Engineer: The target is the ribosome assembly RNA-binding protein YhbY from Pseudomonadota: MLQITSLQRRELRARAHGLNPVVSIAENGLTEAVLKEIDVCLKAHELIKIRVYGESRDDRIAYYEQICEQLAAAQVQHIGKLLVVYRPAPADAAAVNSEKGQKSRRSAPRKTKRSFQG

The starting nanobody, numbered sequentially along the chain, is: EVQLVESGGGLVQAGGFLRLSCELRGSTSSLKMMAWFRQAPGKEREFVAGMTESGFTKEFVKGRFTISRDNAKSTVYLQMSSLKPEDTAIYFCARGDSPSVVLKPKYFDYWGRGTQVTVSS

Modelled complex:
Amino acid sequence: MLQITSLQRRELRARAHGLNPVVSIAENGLTEAVLKEIDVCLKAHELIKIRVYGESRDDRIAYYEQICEQLAAAQVQHIGKLLVVYRPAPADAAAVNSEKGQKSRRSAPRKTKRSFQG
Amino acid sequence: EVQLVESGGGLVQAGGFLRLSCELRGSTSSLKMMAWFRQAPGKEREFVAGMTESGFTKEFVKGRFTISRDNAKSTVYLQMSSLKPEDTAIYFCARGDSPSVVLKPKYFDYWGRGTQVTVSS
Repeated sequence: MLQITSLQRRELRARAHGLNPVVSIAENGLTEAVLKEIDVCLKAHELIKIRVYGESRDDRIAYYEQICEQLAAAQVQHIGKLLVVYRPAPADAAAVNSEKGQKSRRSAPRKTKRSFQG
Repeated sequence: EVQLVESGGGLVQAGGFLRLSCELRGSTSSLKMMAWFRQAPGKEREFVAGMTESGFTKEFVKGRFTISRDNAKSTVYLQMSSLKPEDTAIYFCARGDSPSVVLKPKYFDYWGRGTQVTVSS
């Protein structure tokens, strides 16, 4: 599971506020196909919202843990039936260059890079 | 019908090692989501190690227990090392046939009868 600081989490929640869900977890639950779809969405967007159908909060918590452990992603926010997940691009050098570009143009907060374990 | 046949349990001294085996029998295809759980007297069943069909593995006792599989033998293993008295429990093999990939007890459909592991000090 990717570790992020409290400051990073706060920034990511603010960024996520206006996002629409891009993936749904429906009656079949968290499947390999759904995990693959989430992985694709994280590669494309880095920060995504997942809509979970159904009434069980215990299921939503279990899905969130499994998603973030298996995909090496960070838990950002669990609000209602929405799960917010973050995974930066695997090319750390590209991510560093993107932060440098953002920093020079917008004085964006510096993000802390973390190593993760499998 | 799917059957899970566990073996390899027994009595071992602290610091020792065991390898548990779980053979999948019956009219069935390849291994799917497989896991090991354990239960000590008076405690809830707890996750030990698991493997999804895609090959993702998770181990609760990091560095001491390792899950692996042999698809040709339809068998899942739990290699246990540096055993401690607190590892004493009944160890259960479980299989999930549902499309879920969540490594929690409610998502497993078939359970073995368990094999006793006893670690003496």

Analyst: Every structure and outcome here is computed, and none comes from a binding measurement.

Engineer: Is S100N, in the binder's CDR3, an improvement over the starting design?

Analyst: Yes, a predicted improvement. Serine only grazes target L30, whereas asparagine rests against target G29 and hydrogen-bonds to Y63. The longer polar side chain probably helps bridge that loop and helix, although binder V101 loses its packing on target L30 and T31. This candidate becomes the incumbent.

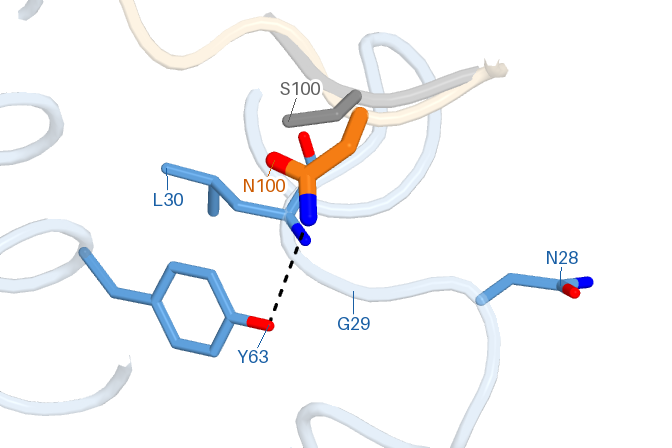
S100N near target N28, G29, L30 and Y63, with the old side chain gray, the new one orange and target residues blue. These views use one predicted model apiece and draw its polar contacts as dashes; the text follows the consensus of the predictions, so the two can differ.

Engineer: How would you categorise L103R, also in CDR3?

Analyst: Strongly affinity-reducing, by prediction. Binder L103 hydrogen-bonds through its backbone to target Q66, and with arginine no reliable binding arrangement emerges. Arginine has the same backbone groups, so that bond alone does not explain the loss.

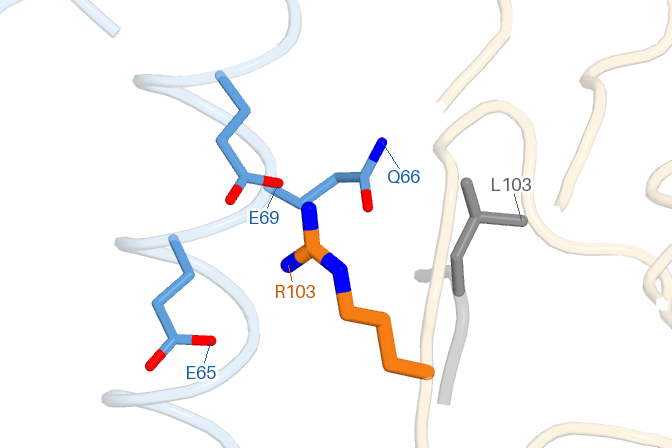
L103R overlaid on the earlier pose, with target E65, Q66 and E69.

Engineer: Does T52V, in CDR2, weaken or strengthen binding?

Analyst: It weakens predicted binding sharply. Binder T52 lies at the fringe of target E32, Q66 and Q70, and the valine candidate finds no dependable placement. Valine is similar in size, so the missing hydroxyl may matter in these polar surroundings.

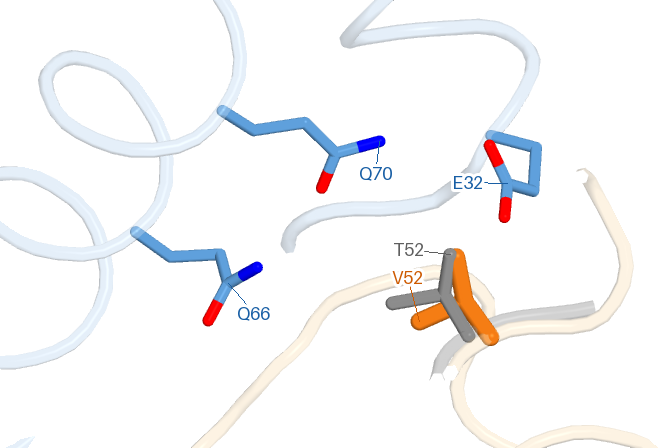
T52V overlaid on the earlier pose, with target E32, Q66 and Q70.

Engineer: Does L103D improve on the incumbent?

Analyst: No, it's a large predicted step backward. The model cannot place this candidate with confidence, leaving the backbone bond to target Q66 unsupported. Repulsion from target E65 is conceivable, but arginine fares badly too, so losing leucine's shape or hydrophobicity seems the likelier cause.

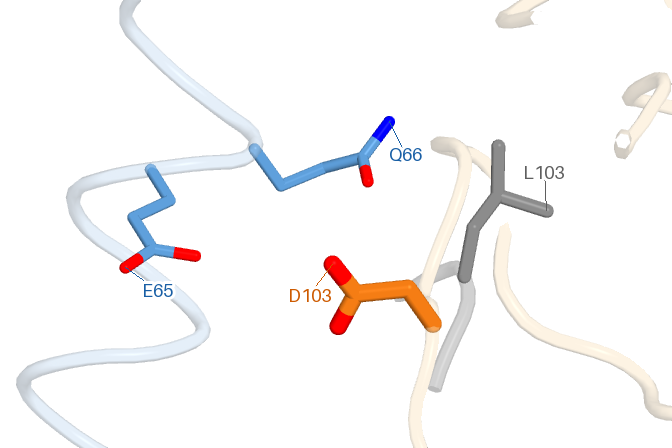
L103D overlaid on the earlier pose, with target E65 and Q66.

Engineer: Which category does P105E, in CDR3, fall into?

Analyst: Affinity-enhancing, in the model. Neither proline nor glutamate keeps steady contact with the target, but binder Y107 now packs against target A62. The benefit is presumably indirect, perhaps because removing proline's ring lets the loop settle differently. P105E joins S100N in the incumbent.

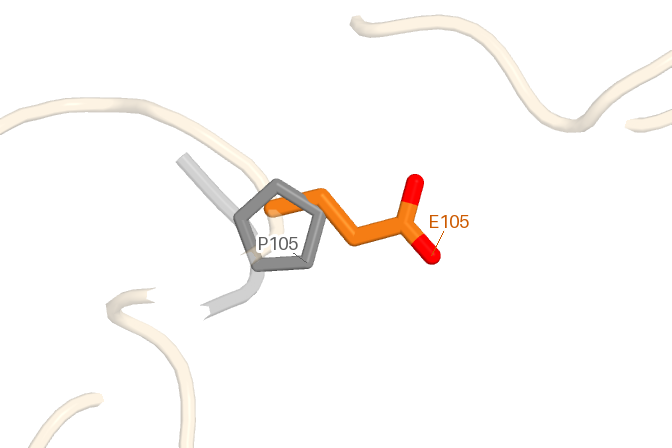
P105E, with no target residue near enough to be drawn.

Engineer: Does K104L, in CDR3, make binding weaker or stronger?

Analyst: Much weaker, as predicted for this incumbent. Binder K104 lies against target A62 and E65 and forms a salt bridge with the latter. Leucine cannot pair with that acid, which may be why no convincing complex emerges in this background.

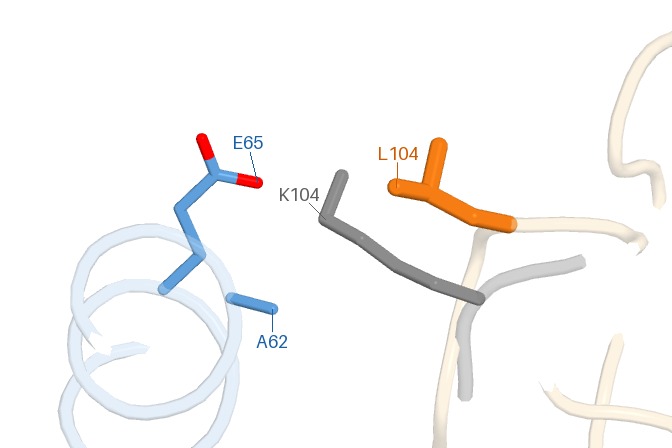
K104L overlaid on the earlier pose, with target A62 and E65.

Engineer: Is T52F an improvement?

Analyst: No, the prediction is a long step backward. The ring packs against target E32 and Q70, which threonine only brushes, and binder V101 regains target T31. However, binder K58 loses its packing and salt bridge with target E69. Like valine, phenylalanine lacks the hydroxyl, and its bulk may also shift CDR2.

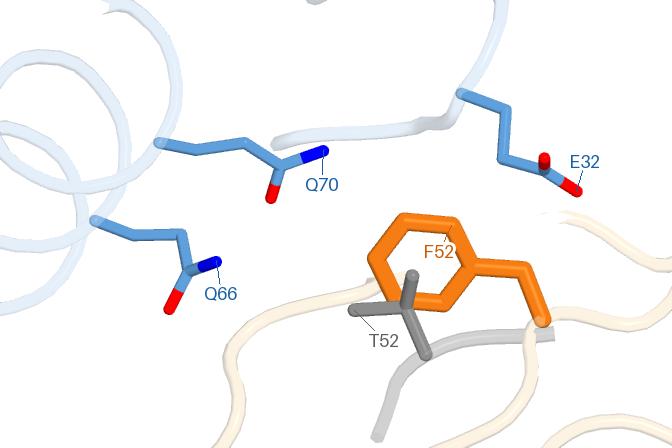
T52F beside target E32, Q66 and Q70.

Engineer: How would you class the reversion N100S?

Analyst: Affinity-neutral, by prediction. Serine gives up the contacts with target G29 and Y63, while binder V102 loses target Q66 and binder Y107 loses target A62. In exchange, binder V101 recovers target L30 and T31. With E105 present, the two arrangements seem about equivalent. The incumbent keeps N100.

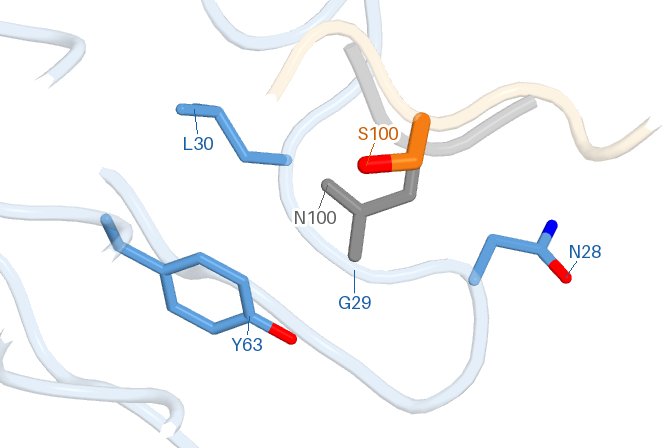
N100S beside target N28, G29, L30 and Y63.

Engineer: Does V102I, in CDR3, weaken or strengthen binding?

Analyst: It greatly weakens modelled binding. Binder V102 nestles among target L30, A62, Y63 and Q66. Isoleucine loses that packing and makes only a backbone hydrogen bond to Q66, although binder N100 and V101 gain contacts with target L30. The site appears too snug for an extra carbon.

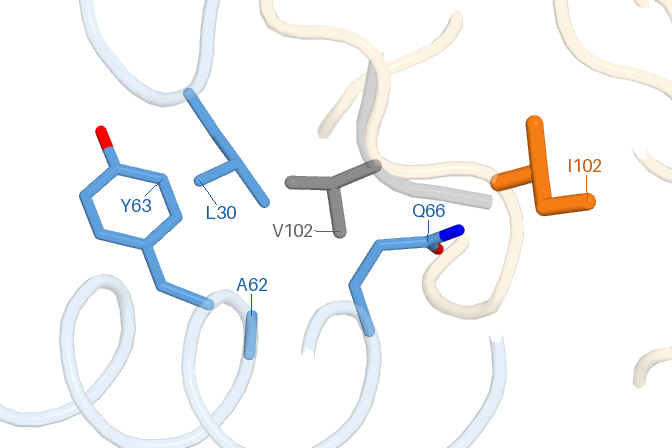
V102I among target L30, A62, Y63 and Q66.

Engineer: Is E53L/V101G/Y107D, spanning CDR2 and CDR3, better than the incumbent?

Analyst: No, it's predicted to be far worse, with no trustworthy pose. In the incumbent, binder E53 only skims target E32, binder V101 packs against E32 and pairs backbones with target L30, and binder Y107 hydrogen-bonds to target D59 and rests on A62. Glycine could loosen the loop and aspartate could repel D59, but this candidate cannot separate the effects.

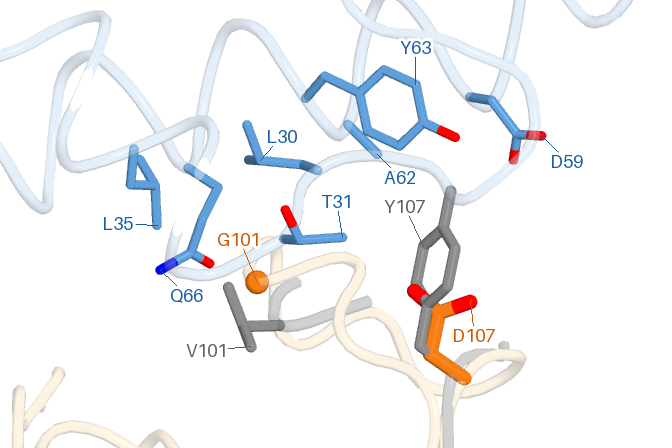
V101G and Y107D overlaid on the earlier pose, with target L30, T31, L35, D59, A62, Y63 and Q66.

Engineer: How would you categorise S54N/F56S/K104N, across the same loops?

Analyst: Heavily affinity-reducing in the prediction, and its placement is uncertain. The edits disturb binder S54's hydrogen bond to target E32, remove binder F56's ring from target E69 and Q70, and take away binder K104's charge beside target E65. Any of these could contribute.

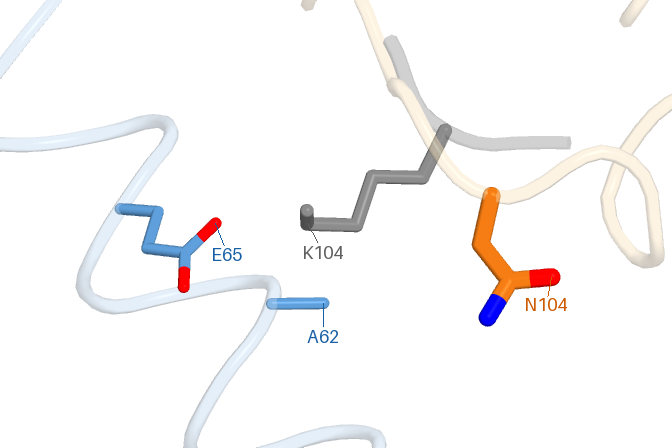
K104N overlaid on the earlier pose, with target A62 and E65.

Engineer: Does Y107D alone weaken or strengthen binding?

Analyst: It weakens computed binding severely, leaving no credible pose. Tyrosine offers a hydroxyl to target D59 and a ring to A62. Aspartate supplies neither and would bring a negative charge near an acid. This edit could by itself account for the result with E53L/V101G/Y107D.

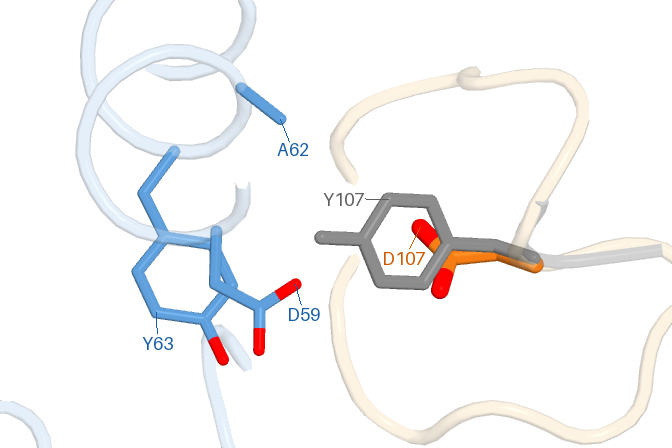
Y107D overlaid on the earlier pose, with target D59, A62 and Y63.

Engineer: Would L103F be an improvement?

Analyst: No, it's a predicted step backward. The backbone bond to target Q66 goes, and the ring finds no steady partner. Binder N100 and V101 gain packing on the target loop around L30, but binder K104 loses target A62 and its salt bridge with E65, and binder K58 no longer packs against target E69. Leucine may hold CDR3 in a shape that suits the helix.

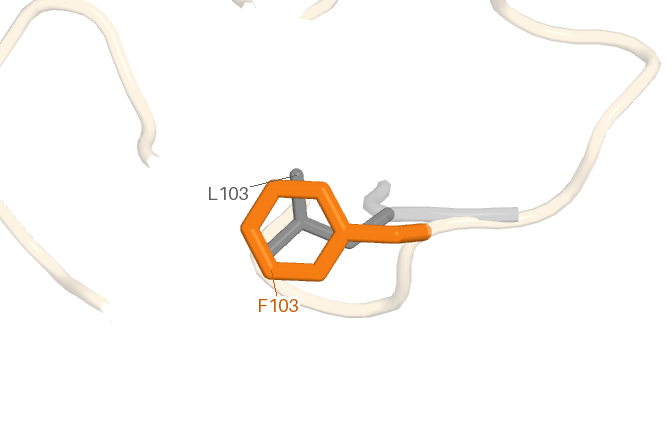
L103F with the old binder overlaid on the new pose, and no target residue near enough to be drawn.

Engineer: What category fits P99G/N100H/L103I, all in CDR3?

Analyst: Affinity-reducing, by a wide predicted margin. Glycine gains a backbone bond with target E32, where proline makes only glancing contact. Histidine bonds to the backbone of target N28, replacing asparagine's contacts with G29 and Y63. Isoleucine loses the bond to target Q66, and binder K58 and Y107 shed packing on the helix. The new bonds apparently cannot compensate, though no single edit can be blamed.

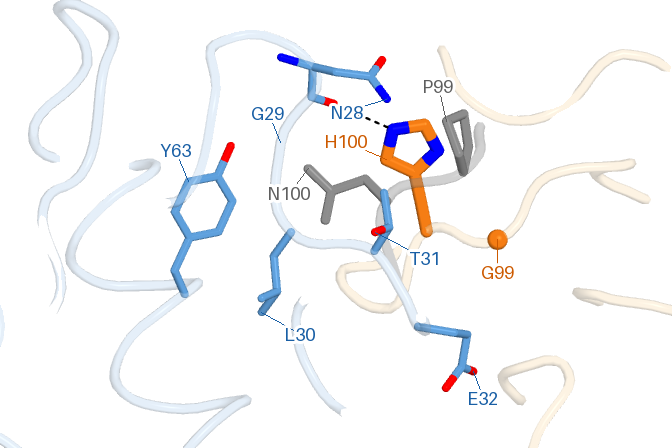
N100H and P99G beside target N28, G29, L30, T31, E32 and Y63.

Engineer: Does T52D/L103S/Y107T weaken or strengthen binding?

Analyst: It is expected to weaken binding greatly, and no reliable complex forms in the model. Aspartate would sit near target E32, serine replaces the leucine whose backbone bonds to target Q66, and threonine is probably too short for tyrosine's contacts with target D59 and A62. Their separate costs are unknown.

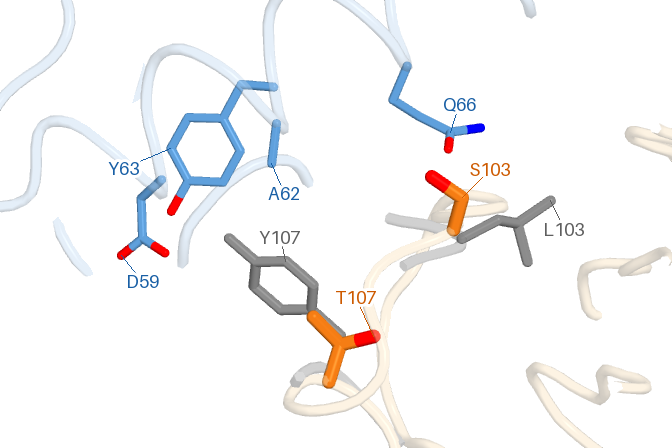
Y107T and L103S overlaid on the earlier pose, with target D59, A62, Y63 and Q66.

Engineer: Does V102S improve on the incumbent?

Analyst: No, predicted binding slips back. Serine keeps valine's packing on target Y63 but loses L30, A62 and Q66. Nearby contacts rearrange, with binder K58 taking over from K104 in the salt bridge to target E65. Together with the isoleucine result, this suggests the site wants a hydrophobic group of valine's size.

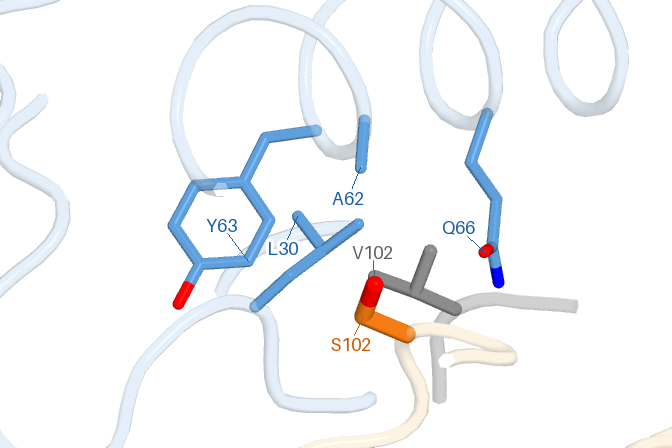
V102S among target L30, A62, Y63 and Q66.

Engineer: How would you class Y107H?

Analyst: Affinity-reducing, by prediction, though less so than aspartate. Histidine holds neither target D59 nor A62. Binder V101 gains a backbone bond to target Q66, while binder V102 loses its packing there. A smaller aromatic ring seems to lack tyrosine's reach.

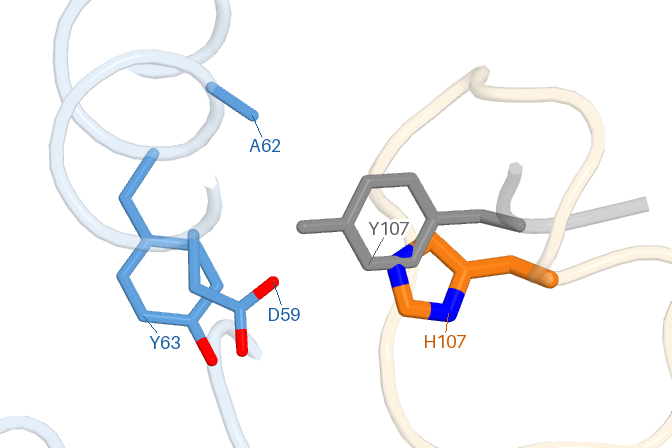
Y107H near target D59, A62 and Y63.

Engineer: Does F56Y/S98R/K104L, in CDR2 and CDR3, weaken or strengthen binding?

Analyst: It strengthens predicted binding and becomes the incumbent. Binder Y56 keeps phenylalanine's packing on target E69 and Q70, extends it to Q66 and hydrogen-bonds to E69. Position 98 has no steady target contact with either side chain. Binder L104 packs against target D59 and A62, while binder K58 switches its salt bridge from target E69 to E65. Binder N100 adds bonds to the backbone of target N28 and L30, though binder V102 loses L30.

Engineer: Why would L104 be tolerated here, when K104L alone fares so badly?

Analyst: Possibly because K58 now serves target E65 while Y56 serves E69, making the lysine at 104 dispensable. That is an inference, since neither F56Y nor S98R appears alone.

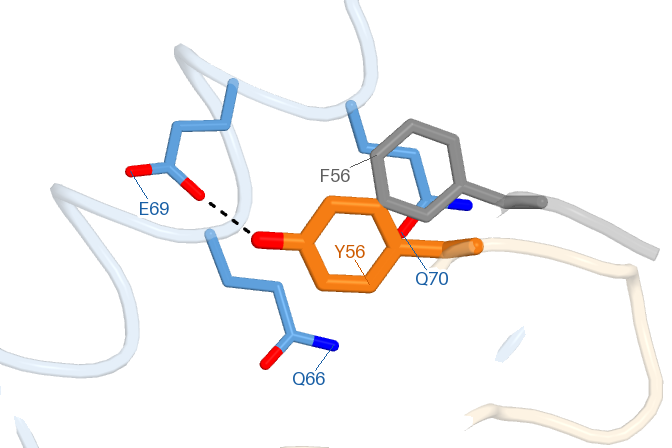
F56Y against target Q66, E69 and Q70.

Engineer: Is Y56N/K58F/K106Y, again in CDR2 and CDR3, an improvement?

Analyst: No, it's a major predicted step backward, with no dependable pose. It removes binder Y56's ring from the target helix, binder K58's salt bridge with target E65, and binder K106, which pairs with target D59 and hydrogen-bonds to S56. Losing positive charge against this acidic surface plausibly hurts, but the edits cannot be judged separately.

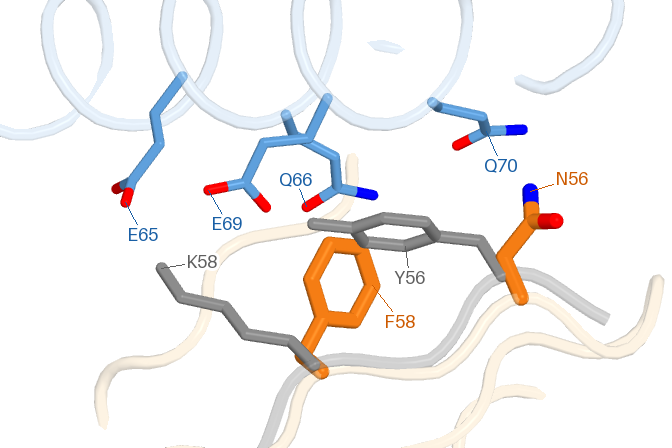
Y56N and K58F overlaid on the earlier pose, with target E65, Q66, E69 and Q70.

Engineer: Which design comes out best overall?

Analyst: The one carrying F56Y/S98R/S100N/K104L/P105E, which has a confidently modelled interface and is predicted to bind far better than the start: EVQLVESGGGLVQAGGFLRLSCELRGSTSSLKMMAWFRQAPGKEREFVAGMTESGYTKEFVKGRFTISRDNAKSTVYLQMSSLKPEDTAIYFCARGDRPNVVLLEKYFDYWGRGTQVTVSS

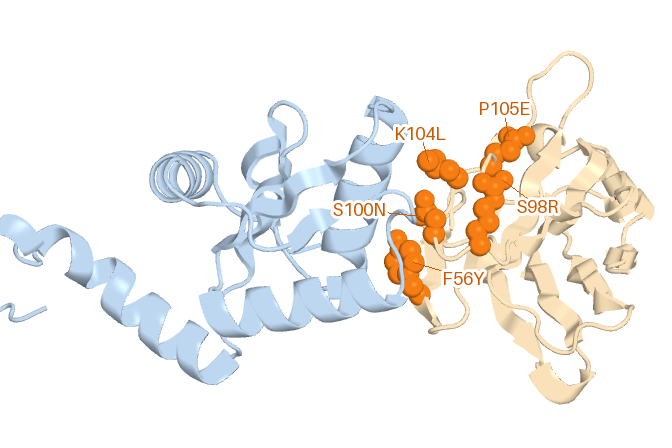
The whole final complex, with the target pale blue, the binder pale orange and side chains that differ from the start as orange spheres.

Engineer: What does this target want from a binder?

Analyst: The predictions favor a CDR3 fitted between the target's N28–L30 loop and the helix bearing A62, Y63 and Q66. That means valine at binder position 102, leucine at 103, and backbone hydrogen bonds from 101 and 103. Asparagine at 100 links loop and helix, though serine does about as well in one background. Glutamate is preferred to proline at 105, apparently indirectly.

Around that core, they favor partners for the target's acids: binder S54 for E32, Y56 for E69, K58 for E65, and K106 and Y107 for D59. Support is firmest for Y107, because the others change only in combinations. Leucine at 104 is favored only in the company of F56Y and S98R, where K58 pairs with target E65.

They disfavor valine or phenylalanine in place of binder T52, a larger or more polar residue at 102, charged or aromatic residues at 103, and shorter or acidic ones at 107.